# Shaping an antibody against a winged helix-turn-helix regulator

The target was a winged helix-turn-helix transcriptional regulator from Actinomadura, or possibly one domain of it. The site combined its N-terminal tail and a nearby helix with a short loop and the two helices flanking that loop.

Target sequence: MAQINLDGARPLYLQVADDLEAQIADGTIPRGGRVPSATQICDTYDVSRRTANEALRVLRDKGLVHGVVGRGTFVVEQDD

Starting antibody Fv: VH: QVQLVQSGGGVVQPGRSLKLSCLASGYTIDSSAMNWVKQRPGRGLEWIGRISRGDRFLHYNQDFKDRFTISRDKSKNTLYLQMNSLRPEDTAVYYCARSESLILTDWGQGTLVTVSS VL: DIQMTQSPSTLSASVGDRVTITCKASENVYNYLSWYQQKPGKAPKLLIYGASNLQTGVPSRFSGSGSGTDFTLTISSLQPDDFATYYCGQDYYDYLTFGQGTKVEVK

Computed backbone of the complex, before any changes:
Amino acid sequence: MAQINLDGARPLYLQVADDLEAQIADGTIPRGGRVPSATQICDTYDVSRRTANEALRVLRDKGLVHGVVGRGTFVVEQDD
Amino acid sequence: QVQLVQSGGGVVQPGRSLKLSCLASGYTIDSSAMNWVKQRPGRGLEWIGRISRGDRFLHYNQDFKDRFTISRDKSKNTLYLQMNSLRPEDTAVYYCARSESLILTDWGQGTLVTVSS
Amino acid sequence: DIQMTQSPSTLSASVGDRVTITCKASENVYNYLSWYQQKPGKAPKLLIYGASNLQTGVPSRFSGSGSGTDFTLTISSLQPDDFATYYCGQDYYDYLTFGQGTKVEVK
Repeated sequence: MAQINLDGARPLYLQVADDLEAQIADGTIPRGGRVPSATQICDTYDVSRRTANEALRVLRDKGLVHGVVGRGTFVVEQDD
Repeated sequence: QVQLVQSGGGVVQPGRSLKLSCLASGYTIDSSAMNWVKQRPGRGLEWIGRISRGDRFLHYNQDFKDRFTISRDKSKNTLYLQMNSLRPEDTAVYYCARSESLILTDWGQGTLVTVSS
Repeated sequence: DIQMTQSPSTLSASVGDRVTITCKASENVYNYLSWYQQKPGKAPKLLIYGASNLQTGVPSRFSGSGSGTDFTLTISSLQPDDFATYYCGQDYYDYLTFGQGTKVEVK
């Protein structure tokens, strides 16, 4: 993973979302696979809960992931 | 046993630079996020910034980002704070702190920096 | 910027007293709030995280409560070791902010 030393040019939540999107695109997180929870994002990326929530919202707004109540967030399985 | 031992402080004139060190033991310094915190005499705590584990992200309080730089040297297990263009209001004790989920769990002993003519 | 406001700024108390310190956040920080203790010439020490979780090694006379914007640190029976300054701090945002501190001093 490339070292990121940018602290004002691109919002942190977008940087996290970009990294997660890259993992979806390269198959590290497969279609229908589980996306890290907000808690796991905080722990893995050393970011705030607000940043983790915003990053997940970006992925949902792009249609890349969807939430399942009580189950978590998953990569969209079908996009015909 | 986690320990953070700080050094590099002192008395400097305005406009000068100073580099503070924070040596970690009991863990590998890049395995956790590390923070710097400022405390002026008679004042509260002010967060300066954080470097995430693996150096993935740098986050600065906007008040400091133009003059202060956080880095670490994995081979020396040491965190640094580079302070440039020092001003009298930079006179303070500076703490390094390890964080877990942004909670400041372990603190160094503090380093006094005095900026005066 | 989130402002963290502590009350009181200073309190005088005796050994054995129940001590209550409050912290108000200018915005909802949910339960992302910690309490720190600082003695003169020493670094701060984490006491409470997540509003109410006691850090390992901290005596059980310390407790935290609250959520949202209003938080309380309680010392059920003040001991000589507890004369110190206490800070609350929020970590809901990436930038951390702290209260101005509450000094607990001998009456």

The structures here were computed rather than measured, so every effect on binding is a prediction. Residues are numbered sequentially along each chain. Each mutant was compared with the parent sequence, the best design up to that point, and edits were carried forward only where stated.

## The heavy-chain hydrophobic contacts

Heavy-chain F57Y/L102Y was predicted to bind worse than the starting design. F57 had nestled among target I4, L12, Q15, V16 and Y45. Tyrosine left the last three for L6, D46 and V47, hydrogen bonding to the D46 backbone, and heavy-chain R56 lost its salt bridge to target D19. Y102 kept leucine's contacts with target V47 and S48. The hydroxyl at 57 may have drawn the ring out of its largely nonpolar seat.

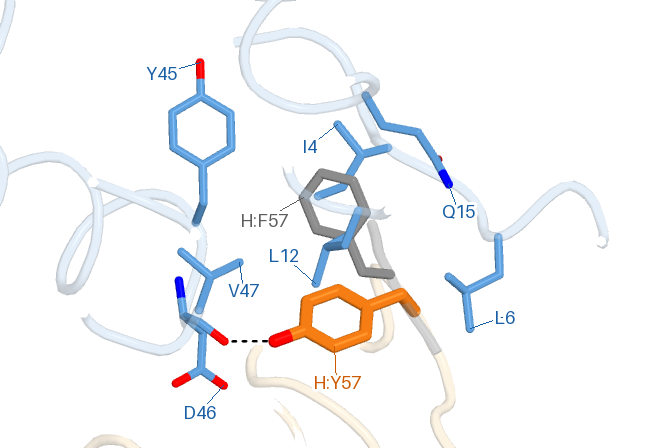
Heavy-chain F57Y near target I4, L12, Y45 and D46, with the old side chain gray, the new one orange and target residues blue. Dashes in these pictures mark polar contacts in a single prediction; a bond that most other predictions lack is treated as absent in the text.

Heavy-chain F57L/L102E was a far poorer predicted binder. The model could not place it reliably, leaving no new contacts to inspect. A carboxylate beside target V47 and the acidic D46 may have been costly, but neither edit was tested alone.

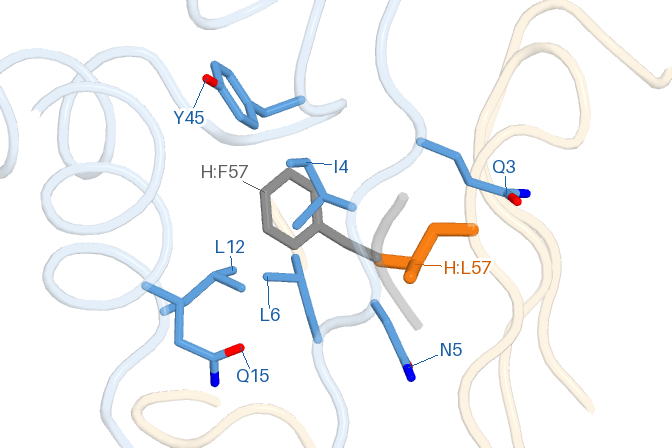
Heavy-chain F57L with target I4, L6, L12 and Y45.

Heavy-chain L58D/L102F was also predicted to bind much more weakly. L58 had rested against target N5, and L102 against V47 and S48. No dependable arrangement emerged to show whether the new charge or the larger ring was responsible.

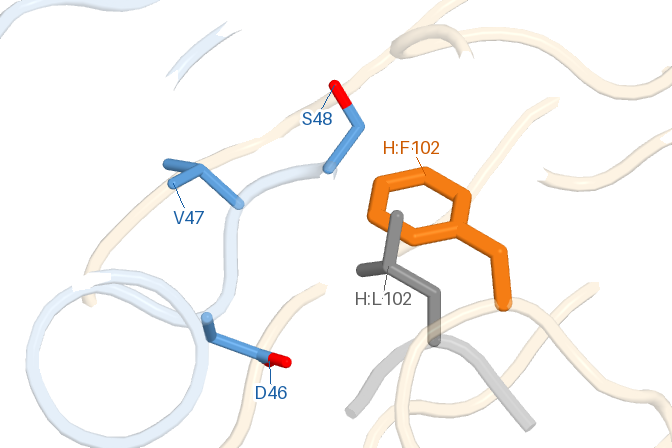
Heavy-chain L102F beside target D46, V47 and S48.

Heavy-chain F57I/L58M was computed to be strongly unfavorable. Both edits kept nonpolar side chains where the parent sequence met target I4, N5 and L12, yet the binding geometry became uncertain. Hydrophobicity alone was apparently not enough.

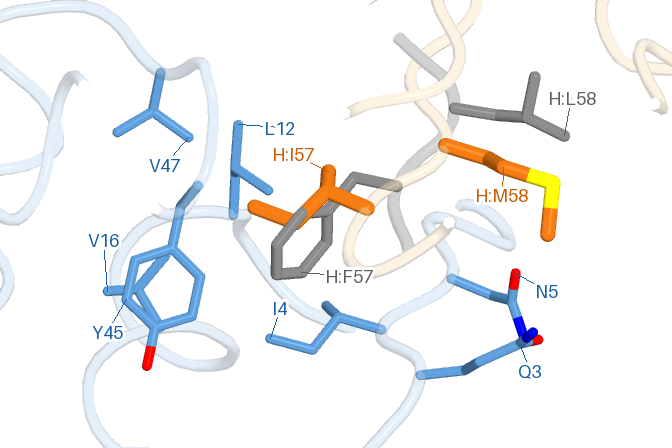
Heavy-chain F57I/L58M near target I4, N5, L12 and Y45.

## The target's arginines and the adjoining loop

Heavy-chain R56T with light-chain Y32N was predicted to bind far worse. R56 had paired with target D19 and touched Y45, while Y32 had lain against target R49 and hydrogen bonded to it. The shorter replacements may not have reached those partners, though the modeled complex was too uncertain to tell.

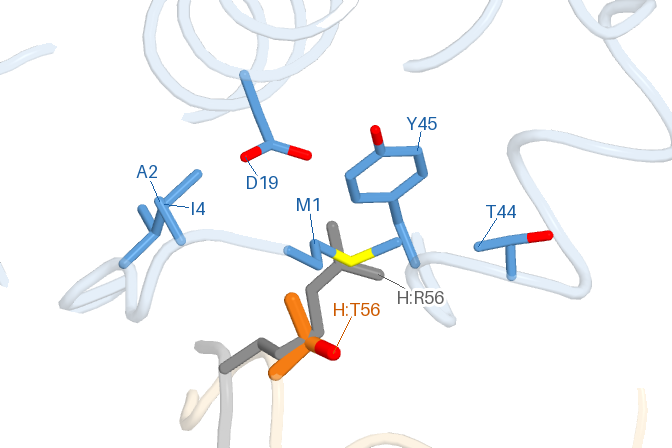
Heavy-chain R56T with target M1, D19 and Y45.

Heavy-chain R50L with light-chain Y92D made a poorer predicted binder. Heavy-chain position 50 only grazed target D46, before and after. D92 kept the backbone hydrogen bond to target S48 and gained a salt bridge to target R50, but gave up tyrosine's packing against R49 and R50. The charge pair may not have repaid the lost surface.

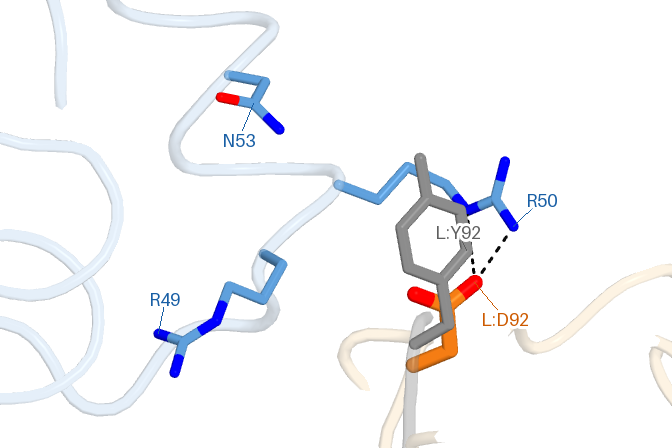
Light-chain Y92D beside target R49, R50 and N53.

Heavy-chain D55L with light-chain Y93D was predicted to bind more tightly and became the parent sequence. Y93 had simply leaned on target R50. D93 formed a salt bridge with it, and light-chain E27 gained one too. L55 only brushed target A2, Q3 and I4, where aspartate had made no lasting contact. Surrounding the arginine with negative charge seems the likelier explanation, although the edits were not separated.

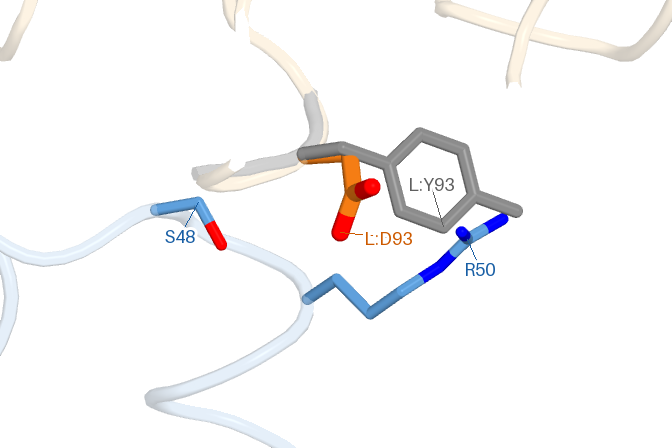
Light-chain Y93D with target S48 and R50.

Heavy-chain A33Y/S52Y was computed to be highly unfavorable. Both small residues had sat against target D46, and the mutant yielded no trustworthy complex. There was probably too little room for the rings.

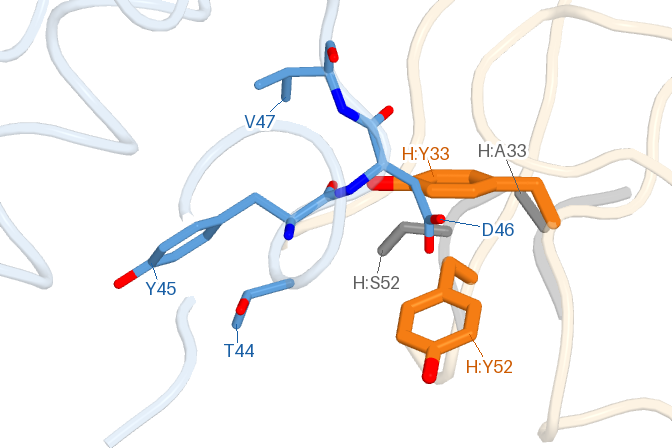
Heavy-chain A33Y/S52Y, laid onto the earlier design's pose, near target Y45, D46 and V47.

Heavy-chain L55D/L102Q was predicted to bind more weakly. The restored D55 just skimmed target Q3. Q102 still touched target V47 and S48 and added hydrogen bonds to the D46 and V47 backbone. However, it lost leucine's packing on D46, and heavy-chain R50 lost its own hydrogen bond to that residue's backbone. The new polar contacts may merely have displaced useful ones.

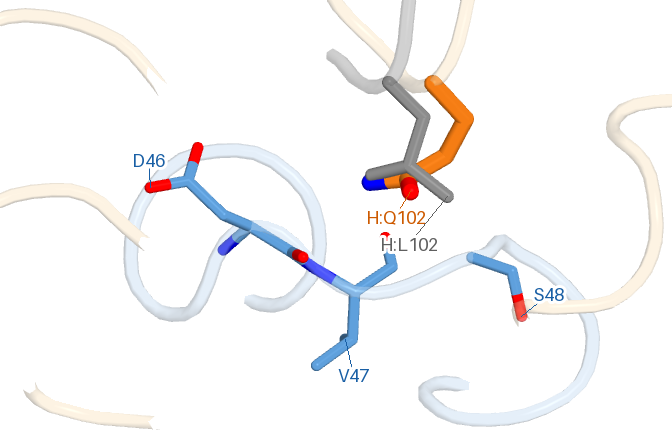
Heavy-chain L102Q beside target D46, V47 and S48.

Heavy-chain S52W with light-chain E27I was a much poorer predicted binder. Its placement was unresolved, but tryptophan plausibly crowded target D46, which serine had touched, and isoleucine could not replace E27's salt bridge to target R50.

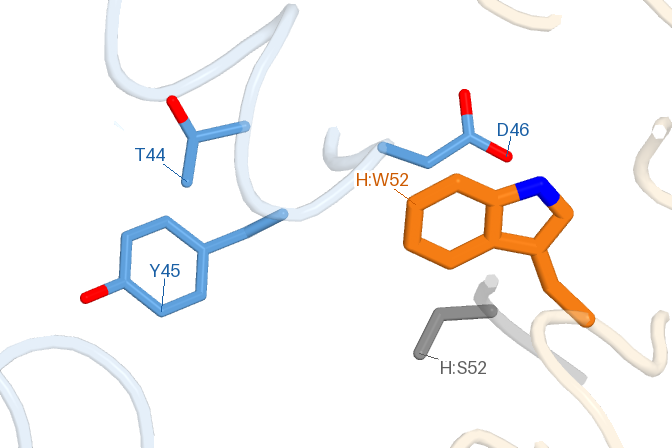
Heavy-chain S52W near target T44, Y45 and D46.

## The acidic and basic sides of the loop

Heavy-chain R53K/S101R was predicted to bind better, and both edits were carried forward. K53 preserved arginine's interactions, including the hydrogen bond to the target D43 backbone and the salt bridge to D46. At 101, serine's hydrogen bond to D43 gave way to packing and a salt bridge. A long, positive side chain suits that acidic spot and may explain the gain, though K53 could have contributed.

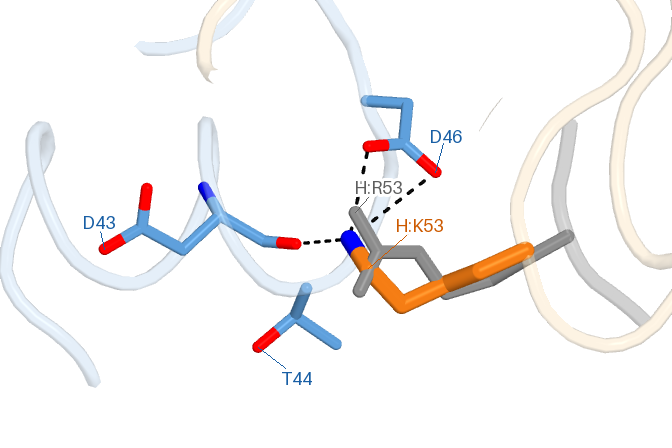
Heavy-chain R53K with target D43, T44 and D46.

Heavy-chain R101I with light-chain D91K was predicted to bind far more weakly. Isoleucine lost the salt bridge to target D43 and made only glancing contact with C42, D43 and D46. Heavy-chain R56 also came away from target M1. Light-chain position 91 scarcely reached target S48 in either form, so the lost charge pair was the clearest suspect, but the charge reversal at 91 may also have mattered.

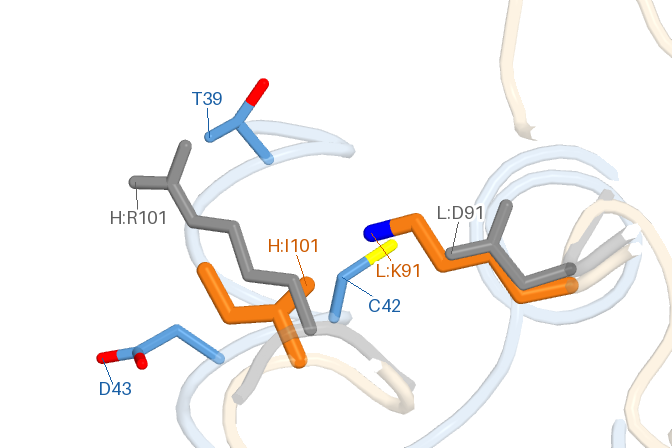
Heavy-chain R101I and light-chain D91K, with target T39, C42 and D43.

Light-chain E27Y/Y92F was computed to be unfavorable. Y27 lay against target R50 in place of glutamate's salt bridge. F92 retained the packing on target R49 and R50 and the hydrogen bond to S48, but lost a backbone-to-backbone hydrogen bond with R50. Heavy-chain R56 again left target M1. Packing alone seemed a poor substitute for the polar contacts around that arginine.

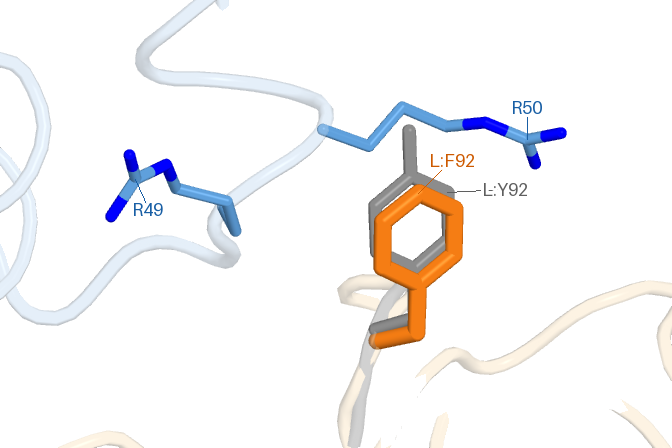
Light-chain Y92F beside target R49 and R50.

## The hydrophobic patch and light-chain CDR3

Heavy-chain M34S/F57L with light-chain Y95D was a better predicted binder and became the parent sequence. L57 kept phenylalanine's contacts with target L12 and Y45, exchanging I4 and V16 for L6. Neither of the other positions steadily touched the target before or after, so the contacts did not explain the gain. Leucine was evidently acceptable at 57 here, suggesting that the earlier F57L/L102E result reflected L102E or the different background.

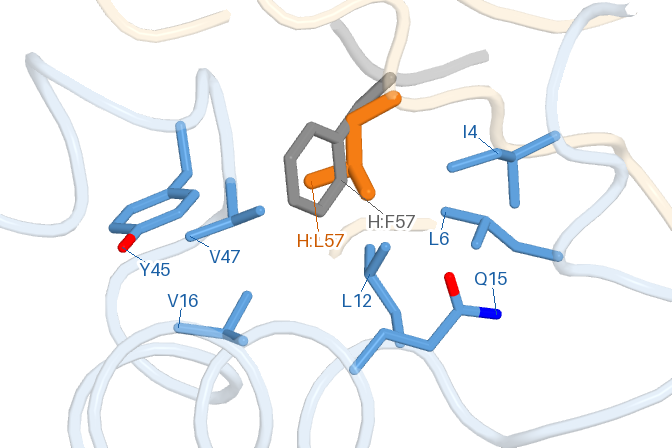
Heavy-chain F57L among target I4, L6, L12, V16 and Y45.

Heavy-chain L58H with light-chain Y92S was predicted to bind worse. Position 58 stayed at the margin, near target L12. S92 lost tyrosine's packing on target R49 and R50 and its backbone hydrogen bonds to S48 and R50. Light-chain Y32 also lost its packing on R49, and D94 its backbone hydrogen bond to S48, hinting that the ring helped seat its neighbors.

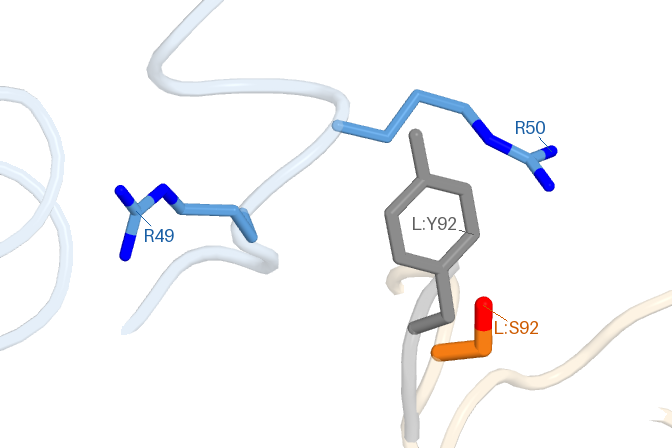
Light-chain Y92S with target R49 and R50.

Heavy-chain L102I with light-chain Y92D was a poorer predicted binder. I102 held target V47 and S48 but lost D46. D92 touched target R50 and formed a salt bridge with it, yet lost the R49 packing and the backbone hydrogen bonds, and light-chain D94's backbone let go of S48. Contacts gained by heavy-chain R101 and light-chain Y32 apparently did not compensate.

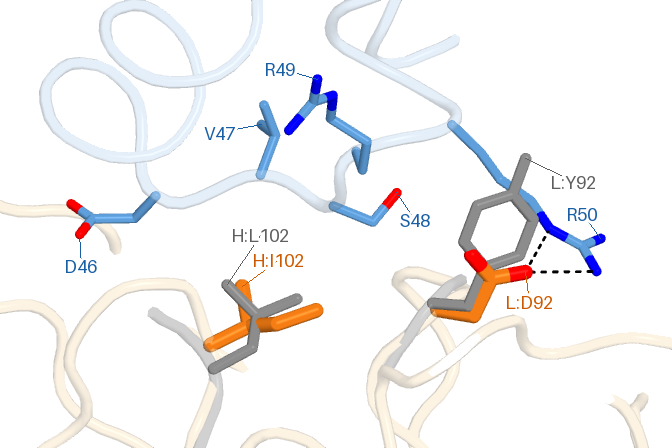
Light-chain Y92D and heavy-chain L102I along target D46 through R50.

Heavy-chain R56Y with light-chain D94T was predicted to bind more weakly. Position 56 shifted from target M1 to Q3. T94 kept a backbone hydrogen bond to target S48 and a hydrogen bond to T51, but lost aspartate's side-chain bonds to S48 and its packing on L12, V47 and S48. A lone hydroxyl probably could not sustain the carboxylate's network.

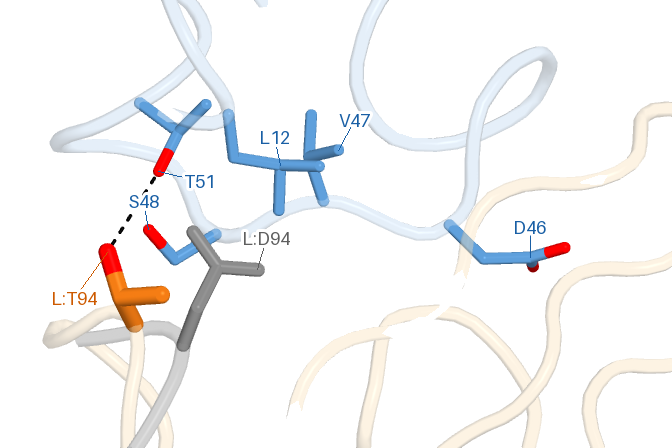
Light-chain D94T near target L12, V47, S48 and T51.

## The whole interface

The best design carried heavy-chain M34S/R53K/D55L/F57L/S101R and light-chain Y93D/Y95D. It was predicted to bind far better than the starting antibody, with a confidently modeled interface.

Final sequence: VH: QVQLVQSGGGVVQPGRSLKLSCLASGYTIDSSASNWVKQRPGRGLEWIGRISKGLRLLHYNQDFKDRFTISRDKSKNTLYLQMNSLRPEDTAVYYCARSERLILTDWGQGTLVTVSS VL: DIQMTQSPSTLSASVGDRVTITCKASENVYNYLSWYQQKPGKAPKLLIYGASNLQTGVPSRFSGSGSGTDFTLTISSLQPDDFATYYCGQDYDDDLTFGQGTKVEVK

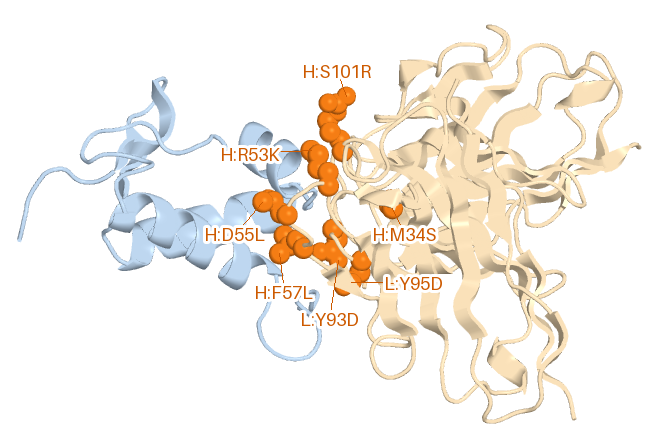
The final complex, with the target pale blue, the binder pale orange and side chains that differ from the start as orange spheres.

The predictions favored a binder that matched the charges on both sides of the target's D46–S48 loop. Positive side chains at heavy-chain 53 and 101 met target D46 and D43, while acids at light-chain 27 and 93 met target R50. Between them, light-chain D94 hydrogen bonded to target S48 and T51. Tyrosines at light-chain 32 and 92 supplied broad surfaces for the target's arginines to rest against.

Nonpolar contacts completed the fit, with leucine at heavy-chain 102 against the loop and leucine or phenylalanine at heavy-chain 57 against target L12 and Y45. Heavy-chain 33 and 52 appeared best kept small beside target D46.

Because the edits came in combinations, these preferences remain inferences. With that caution, the predictions favored avoiding bulky rings next to target D46, polar or aromatic replacements for heavy-chain L102, and the removal of salt bridges to target D43 or R50. They also favored keeping light-chain D94 and Y92, even where replacing that tyrosine offered a new salt bridge.